Biochemist: The target is a host attachment protein from Thiohalocapsa.

Target sequence: MKTWLIVTDAARARLYALADRSSPLEELQDLVHPAARLKGEEIESDRPGRAFDSHGEQRHAMEPSTQPKHEEAMHFAHEIADLLREGLDAHRFDQLCVIAPPQFMGLLRETMDDAVRRTVKGELVKDLTRESTDRIAAEAWAML

Starting minibinder: QLDPYYDLRLRTRPNGRVSVILTPLPTPPRGGSGNPLMDRLLDMTDDEARAFVREQRRRRAARR

Co-folded model of the target and the binder:
Amino acid sequence: MKTWLIVTDAARARLYALADRSSPLEELQDLVHPAARLKGEEIESDRPGRAFDSHGEQRHAMEPSTQPKHEEAMHFAHEIADLLREGLDAHRFDQLCVIAPPQFMGLLRETMDDAVRRTVKGELVKDLTRESTDRIAAEAWAML
Amino acid sequence: QLDPYYDLRLRTRPNGRVSVILTPLPTPPRGGSGNPLMDRLLDMTDDEARAFVREQRRRRAARR
């Protein structure tokens, strides 16, 4: 039984393989979305000419997810879902543990396809991305 | 300085933002200090992260 652990929030993901309860987590890969504003990415509220068309649309469509942070989180969740599907298709794991905060866990559930979702054995709704590997290993084993 | 623990790559997202992928090097130095690099990257702008990753990759390639 091959087990993967993904510990993530909207800004970073830590991916591990679990070998056994007495072994350290095997680090596979990390993903990071830099938190600060991208200087070359100020296009959304920049030009008056384009803003005129955007202004008309912005007034009535603010409630969905027009905030850049939500859109970024959705894209990051898709990156993670793709990573997990690639690993599943390559037979790198049979079961998955997920640790993520409430909002991002919801995005992950929406973006994972059915094949990946069926491998999920446990979910912990917390942001543990800054915790030690010892702490996240203990939480992962508690879920199994 | 060249990070001794991770190989870094950039991924440009469809919206032009970047993600940084950290892959453990096959033979990391013993006695490592953990992974403070993730915290550093999280404090960067996208432009700073691009510059940092490009420099890391340039230096790693130059050693070959």
């Amino acid at each position: 039984m091959k087990t993967w652990l993904i510990v993530t929030d909207a800004a970073r993901a830590r991916l591990y393989a679990l070998a056994d309860r007495s072994s350290p987590l095997e680090e596979l890969q990390d993903l990071v979305h830099p938190a600060a504003r991208l200087k070359g990415e100020e296009i959304e509220s920049d030009r008056p000419g384009r803003a005129f068309d955007s202004h008309g649309e912005q007034r009535h469509a603010m409630e969905p997810s027009t905030q850049p942070k939500h859109e970024e989180a959705m894209h990051f969740a898709h990156e993670i879902a793709d990573l997990l599907r690639e690993g599943l298709d390559a037979h790198r794991f049979d079961q998955l543990c997920v640790i993520a905060p409430p909002q991002f866990m919801g995005l992950l559930r929406e973006t994972m396809d059915d094949a990946v979702r069926r491998t999920v054995k446990g979910e912990l709704v917390k942001d543990l991305t800054r915790e030690s590997t010892d702490r996240i290993a203990a939480e992962a084993w508690a879920m199994l | 300085q060249l990070d001794p623990y991770y190989d870094l790559r950039l991924r440009t997202r469809p919206n032009g933002r970047v993600s940084v992928i950290l892959t453990p090097l096959p033979t990391p130095p013993r006695g490592g200090s953990g992974n403070p690099l993730m915290d550093r990257l999280l404090d960067m702008t996208d432009d700073e992260a691009r510059a940092f990753v490009r420099e890391q990759r340039r230096r790693r390639a130059a050693r070959r």

Structural biologist: All the structures and binding effects here are computed rather than measured, so they may be mistaken.

Biochemist: What happens with V18A, in the binder's second strand?

Structural biologist: Predicted binding is unchanged. Valine only grazes the target's H33 and P34, and alanine does the same, so the extra methyl groups seem to add little. The starting design remains the incumbent.

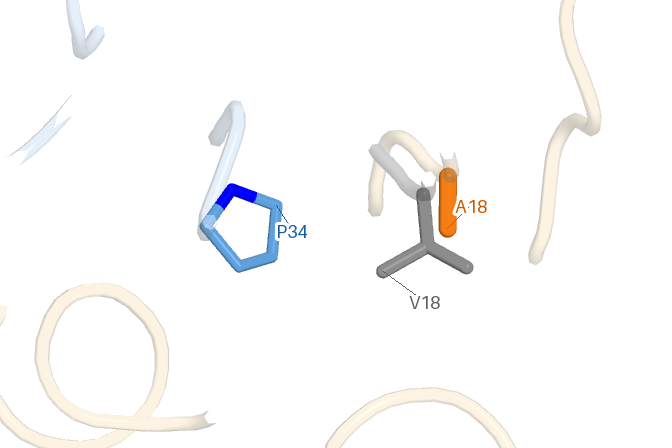
V18A beside the target's P34, with the old side chain gray, the new one orange and target residues blue. The close-ups each come from a single predicted structure, whose polar contacts are dashed; the text follows the consensus of the predictions, so the two can differ.

Biochemist: And R13S, in the first strand?

Structural biologist: That candidate is far less likely to bind, by the model. Arginine lies against the target's H33, hydrogen-bonds to it and forms salt bridges with the target's E72 and E79. Serine is probably too short to replace any of this, and no reliable bound structure emerges.

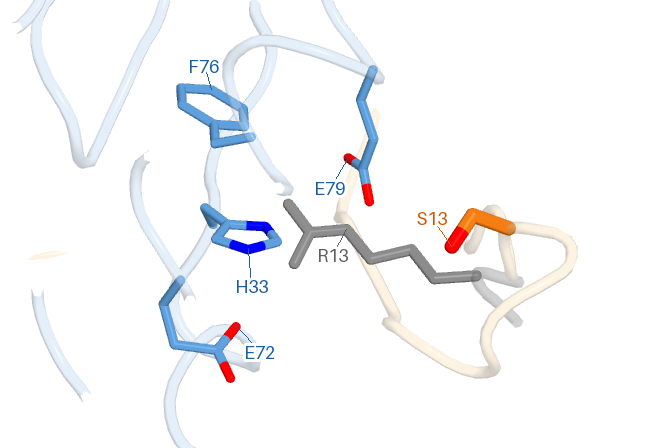
R13S with the target's H33, E72, F76 and E79.

Biochemist: What about M44V, in the loop between the binder's helices?

Structural biologist: It leaves predicted binding about the same, and is not kept. Methionine skims the target's P34, A35 and A36, while valine makes a backbone hydrogen bond with A35. Elsewhere, the binder's D43 gains a salt bridge to the target's R37, but its N15 leaves the target's H75. The gains and losses may cancel.

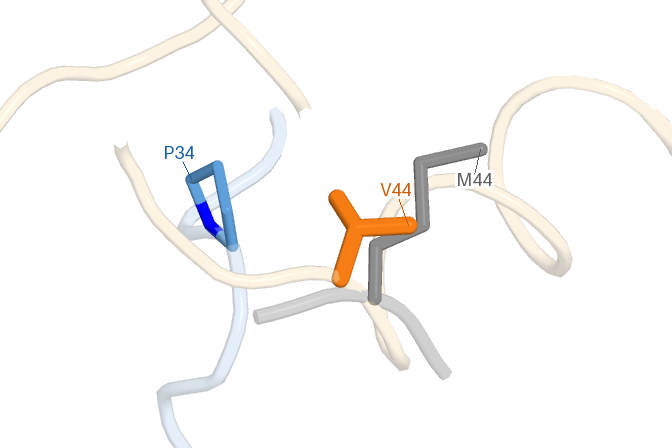
M44V near the target's P34.

Biochemist: How does R13E fare?

Structural biologist: Predicted binding is much weaker, and the model cannot place the binder with confidence. Arginine's salt bridges are with the target's E72 and E79, so a glutamate here would plausibly be repelled. Serine does badly too, so losing arginine's contacts may be harmful even without repulsion.

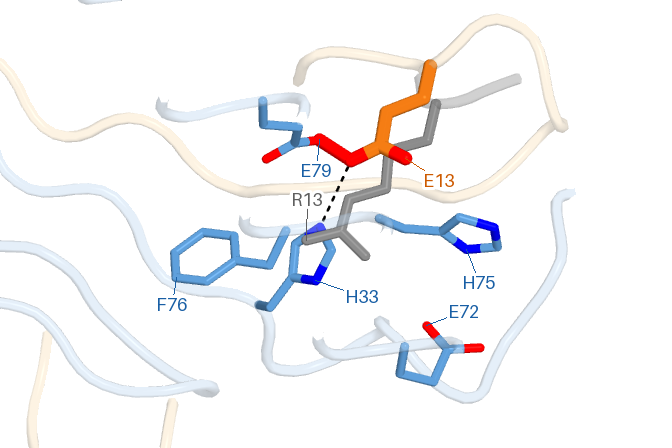
R13E with the target's H33, E72, H75, F76 and E79.

Biochemist: What does D39S do in the first helix?

Structural biologist: Predicted binding is improved, and this becomes the incumbent. Aspartate forms salt bridges with the target's R12 and R130, whereas serine only brushes R12. Meanwhile, the binder's R13 moves its hydrogen bond from the target's H33 to H75, which the binder's N15 releases. The binder's S19 now bonds to H33, and its M44 to the backbone of the target's A35. That rearrangement may help, and exposed salt bridges are often worth little, but the cause is uncertain.

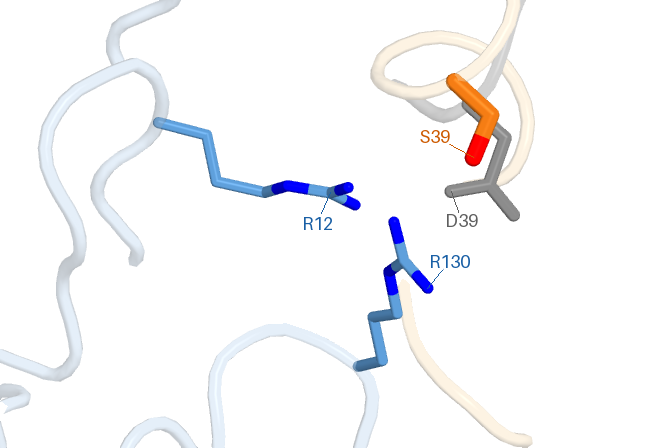
D39S with the target's R12 and R130.

Biochemist: With S39 in place, what about D46T, in the second helix?

Structural biologist: There is no real change in predicted binding, so the incumbent stays. Aspartate makes glancing contact with the target's P34 and A35, and threonine with A35 and L38. The position appears too peripheral for its charge to matter much.

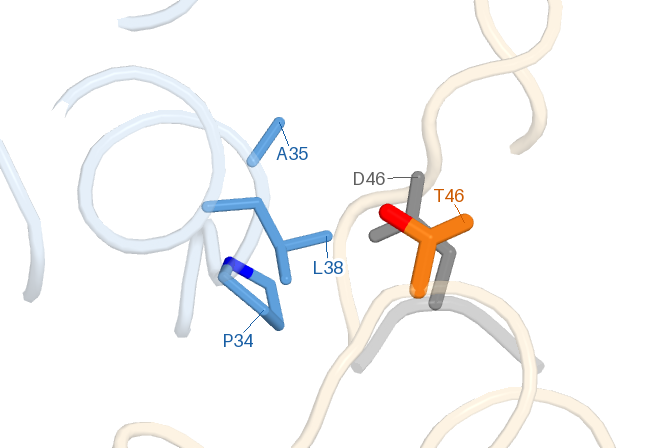
D46T with the target's P34, A35 and L38.

Biochemist: And G34L, in the loop before the first helix?

Structural biologist: The candidate is predicted to bind more weakly. Glycine sits at the fringe of the target's R14 and E131, and leucine rests against the target's R130. Despite that added contact, the binder's R13 loses its salt bridge to the target's E79. Perhaps the loop needs glycine's flexibility for the rest to sit well.

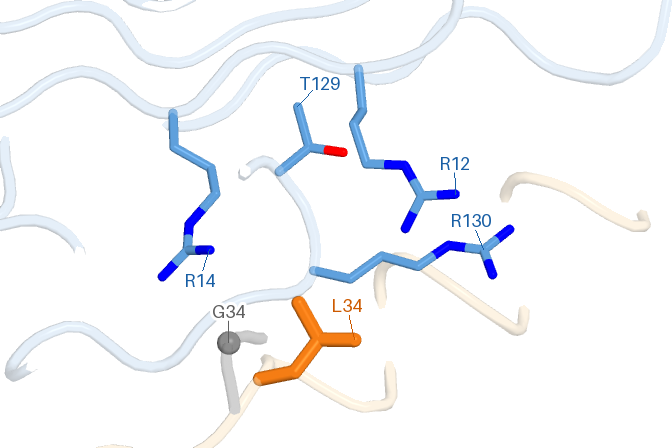
G34L with the target's R12, R14, T129 and R130.

Biochemist: What comes of S19T, in the second strand?

Structural biologist: Predicted binding holds steady, and S19 stays. Threonine preserves serine's hydrogen bonds to the target's H33 and E79, and adds close contact with the target's L31 and E79. The binder's I21 loses touch with L31, though. The shared hydroxyl is probably what counts.

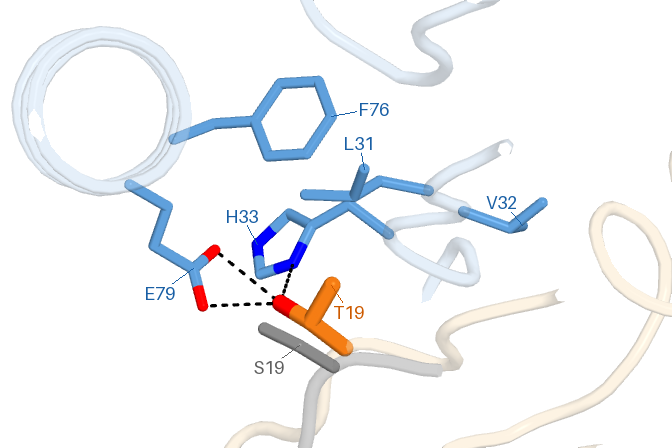
S19T with the target's L31, V32, H33, F76 and E79.

Biochemist: Further along that strand, what about L22A?

Structural biologist: Predicted binding is sharply reduced. Alanine, like leucine, makes a backbone hydrogen bond with the target's D30 and lies against it, so the direct contacts do not explain the drop. The binder's N35 does lose its hydrogen bond to D30. Leucine's bulk may hold that part of the binder in shape.

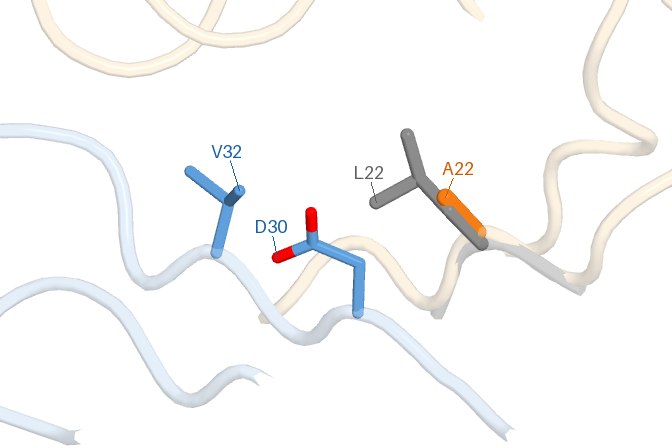
L22A with the target's D30 and V32.

Biochemist: What does R13P do?

Structural biologist: It weakens predicted binding. Arginine engages the target's H33, E72, H75 and E79 in the incumbent, while proline scarcely reaches E79. Proline also lacks the backbone NH that strands use for pairing. The binder's N15 regains the target's H75, evidently without making up the loss.

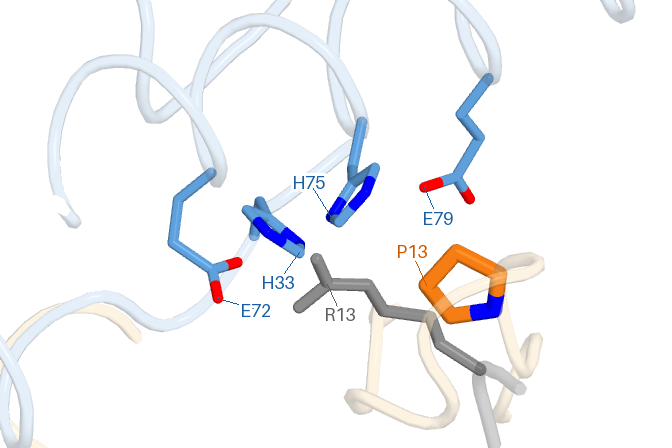
R13P with the target's H33, E72, H75 and E79.

Biochemist: And T45L, just before the second helix?

Structural biologist: By the model, it is much less likely to bind. Threonine rests against the target's R37, and with leucine there is no dependable complex to inspect. Threonine often caps the start of a helix with its hydroxyl, which leucine cannot do, but that explanation is a guess.

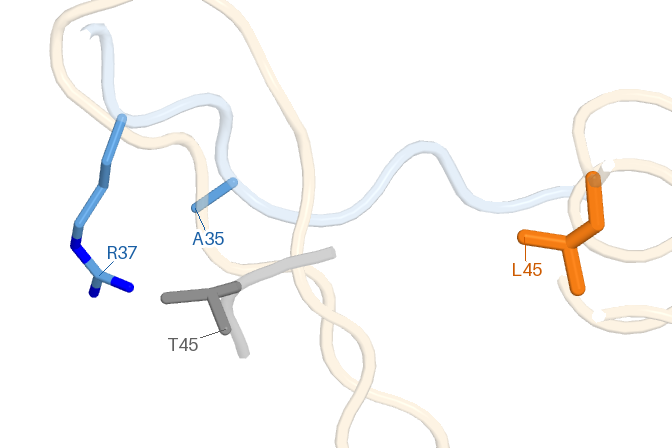
T45L laid onto the earlier design's pose, with the target's A35 and R37.

Biochemist: How about N15E, in the turn between the strands?

Structural biologist: Predicted binding is reduced. Asparagine hydrogen-bonds to the target's E72, whereas glutamate finds no lasting partner, and the binder's R13 loses its bond to the target's H75. Replacing a hydrogen-bond donor with a negative charge probably suits this acidic patch poorly.

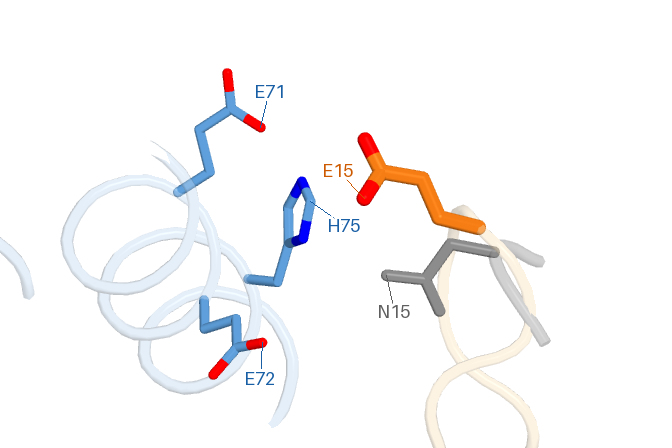
N15E with the target's E71, E72 and H75.

Biochemist: What happens with L41G, in the first helix?

Structural biologist: The candidate is predicted to bind far more weakly, with no trustworthy docked arrangement. Leucine covers the target's V32, alongside the binder's M38 and L42. Glycine removes that hydrophobic surface and tends to destabilize helices, and either effect could be responsible.

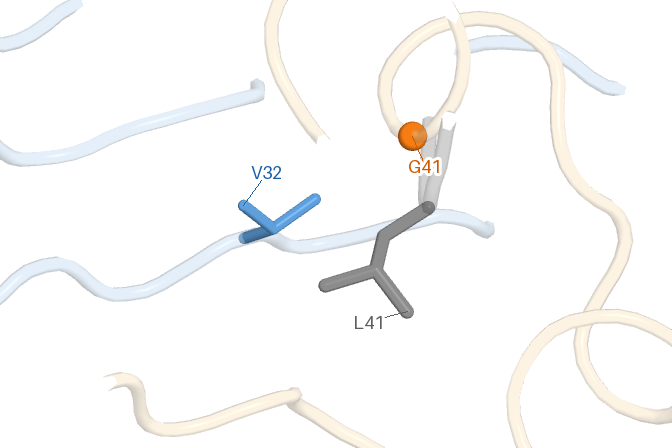
L41G with the target's V32.

Biochemist: And P28K, in the loop after the second strand?

Structural biologist: Predicted binding is much stronger, making this the new incumbent. Proline has no consistent contact with the target, but lysine lies along the target's E27 and forms a salt bridge with it. The binder's G32 also gains backbone hydrogen bonds to the target's T133. Complementary charge is a likely contributor, and removing proline may let the loop settle closer.

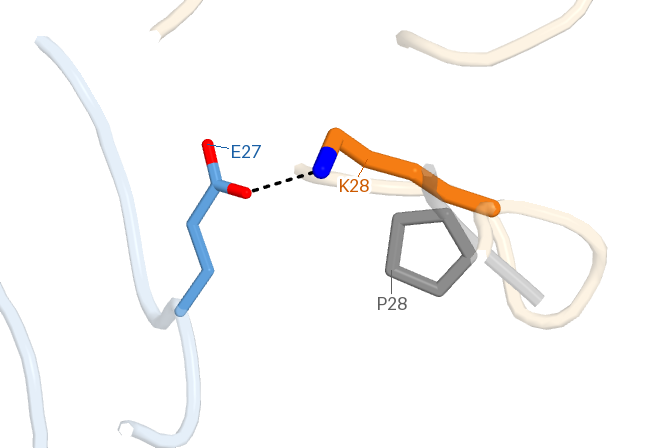
P28K with the target's E27.

Biochemist: On that background, what does V20R do in the second strand?

Structural biologist: It brings a large reduction in predicted binding. Arginine retains valine's backbone hydrogen bond with the target's V32 and adds contact with the target's P34. However, the binder's R13 trades its salt bridges with the target's E72 and E79 for one with D82, and the binder's R17 loses its bond to the P34 backbone. The long side chain seems to push the strands out of position.

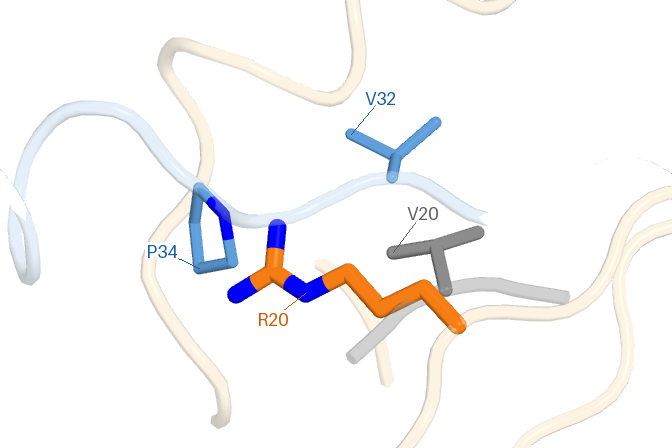
V20R with the target's V32 and P34.

Biochemist: What about R13F?

Structural biologist: Predicted binding is essentially unchanged, so the incumbent keeps arginine. Phenylalanine gives up the salt bridges, but its ring lies against the target's H33, H75 and E79. Positive charge therefore seems dispensable if a large side chain covers this surface, as serine and proline cannot, without glutamate's negative charge. The binder's G32 also loses its bonds to the target's T133, which cautions against crediting them for the P28K gain.

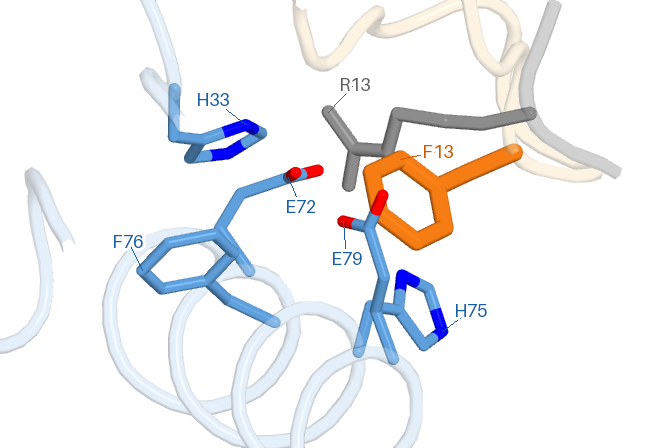
R13F with the target's H33, E72, H75, F76 and E79.

Biochemist: And R17N, in the second strand?

Structural biologist: That makes binding less likely, by the model. Arginine both forms a salt bridge with the target's E72 and hydrogen-bonds to the backbone of the target's P34. Asparagine manages only a hydrogen bond to E72, and the binder's V18 loses its close contact with P34. Reach and charge probably both matter here.

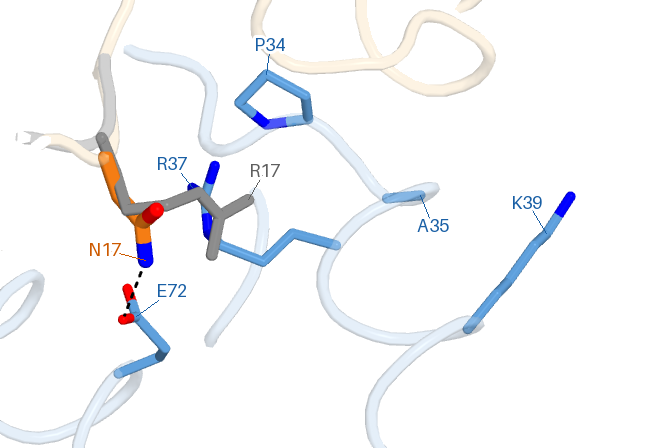
R17N with the target's P34, A35, R37, K39 and E72.

Biochemist: Which design comes out best overall?

Structural biologist: The one carrying P28K/D39S, which is predicted to bind far more tightly than the start, with a confidently modelled interface.

Final sequence: QLDPYYDLRLRTRPNGRVSVILTPLPTKPRGGSGNPLMSRLLDMTDDEARAFVREQRRRRAARR

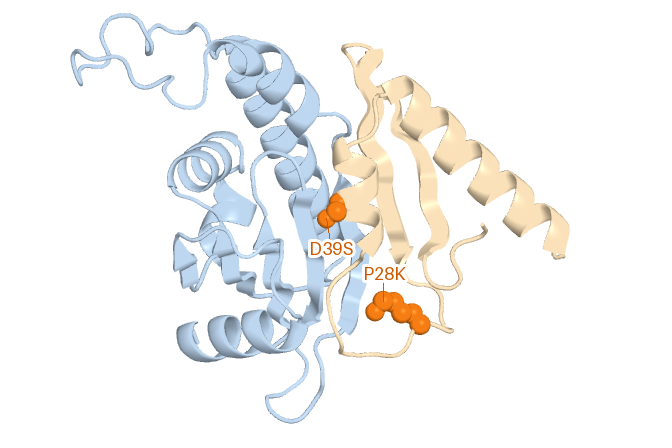
The final complex, with the target pale blue, the binder pale orange and the side chains changed by P28K/D39S as orange spheres.

Biochemist: So what does this target want from a binder?

Structural biologist: The predictions favor a strand that pairs, through the backbones of binder V20 and L22, with the target's V32 and D30. Beside it, they favor hydrophobic cover for the target's V32 from binder M38, L41 and L42, though only L41 is probed by an edit.

The target's patch of H33, E72, H75 and E79 suits arginine or phenylalanine at binder position 13, a neutral donor such as asparagine at 15, arginine at 17, and serine or threonine at 19. Lysine is favored at binder position 28, facing the target's E27, and serine over aspartate at 39. Positions 18, 44 and 46 tolerate the substitutions tried.

On the binder, the predictions argue against acidic residues at 13 or 15, serine or proline at 13, shortening R17, L22 or L41, and putting bulkier residues in place of V20, G34 or T45.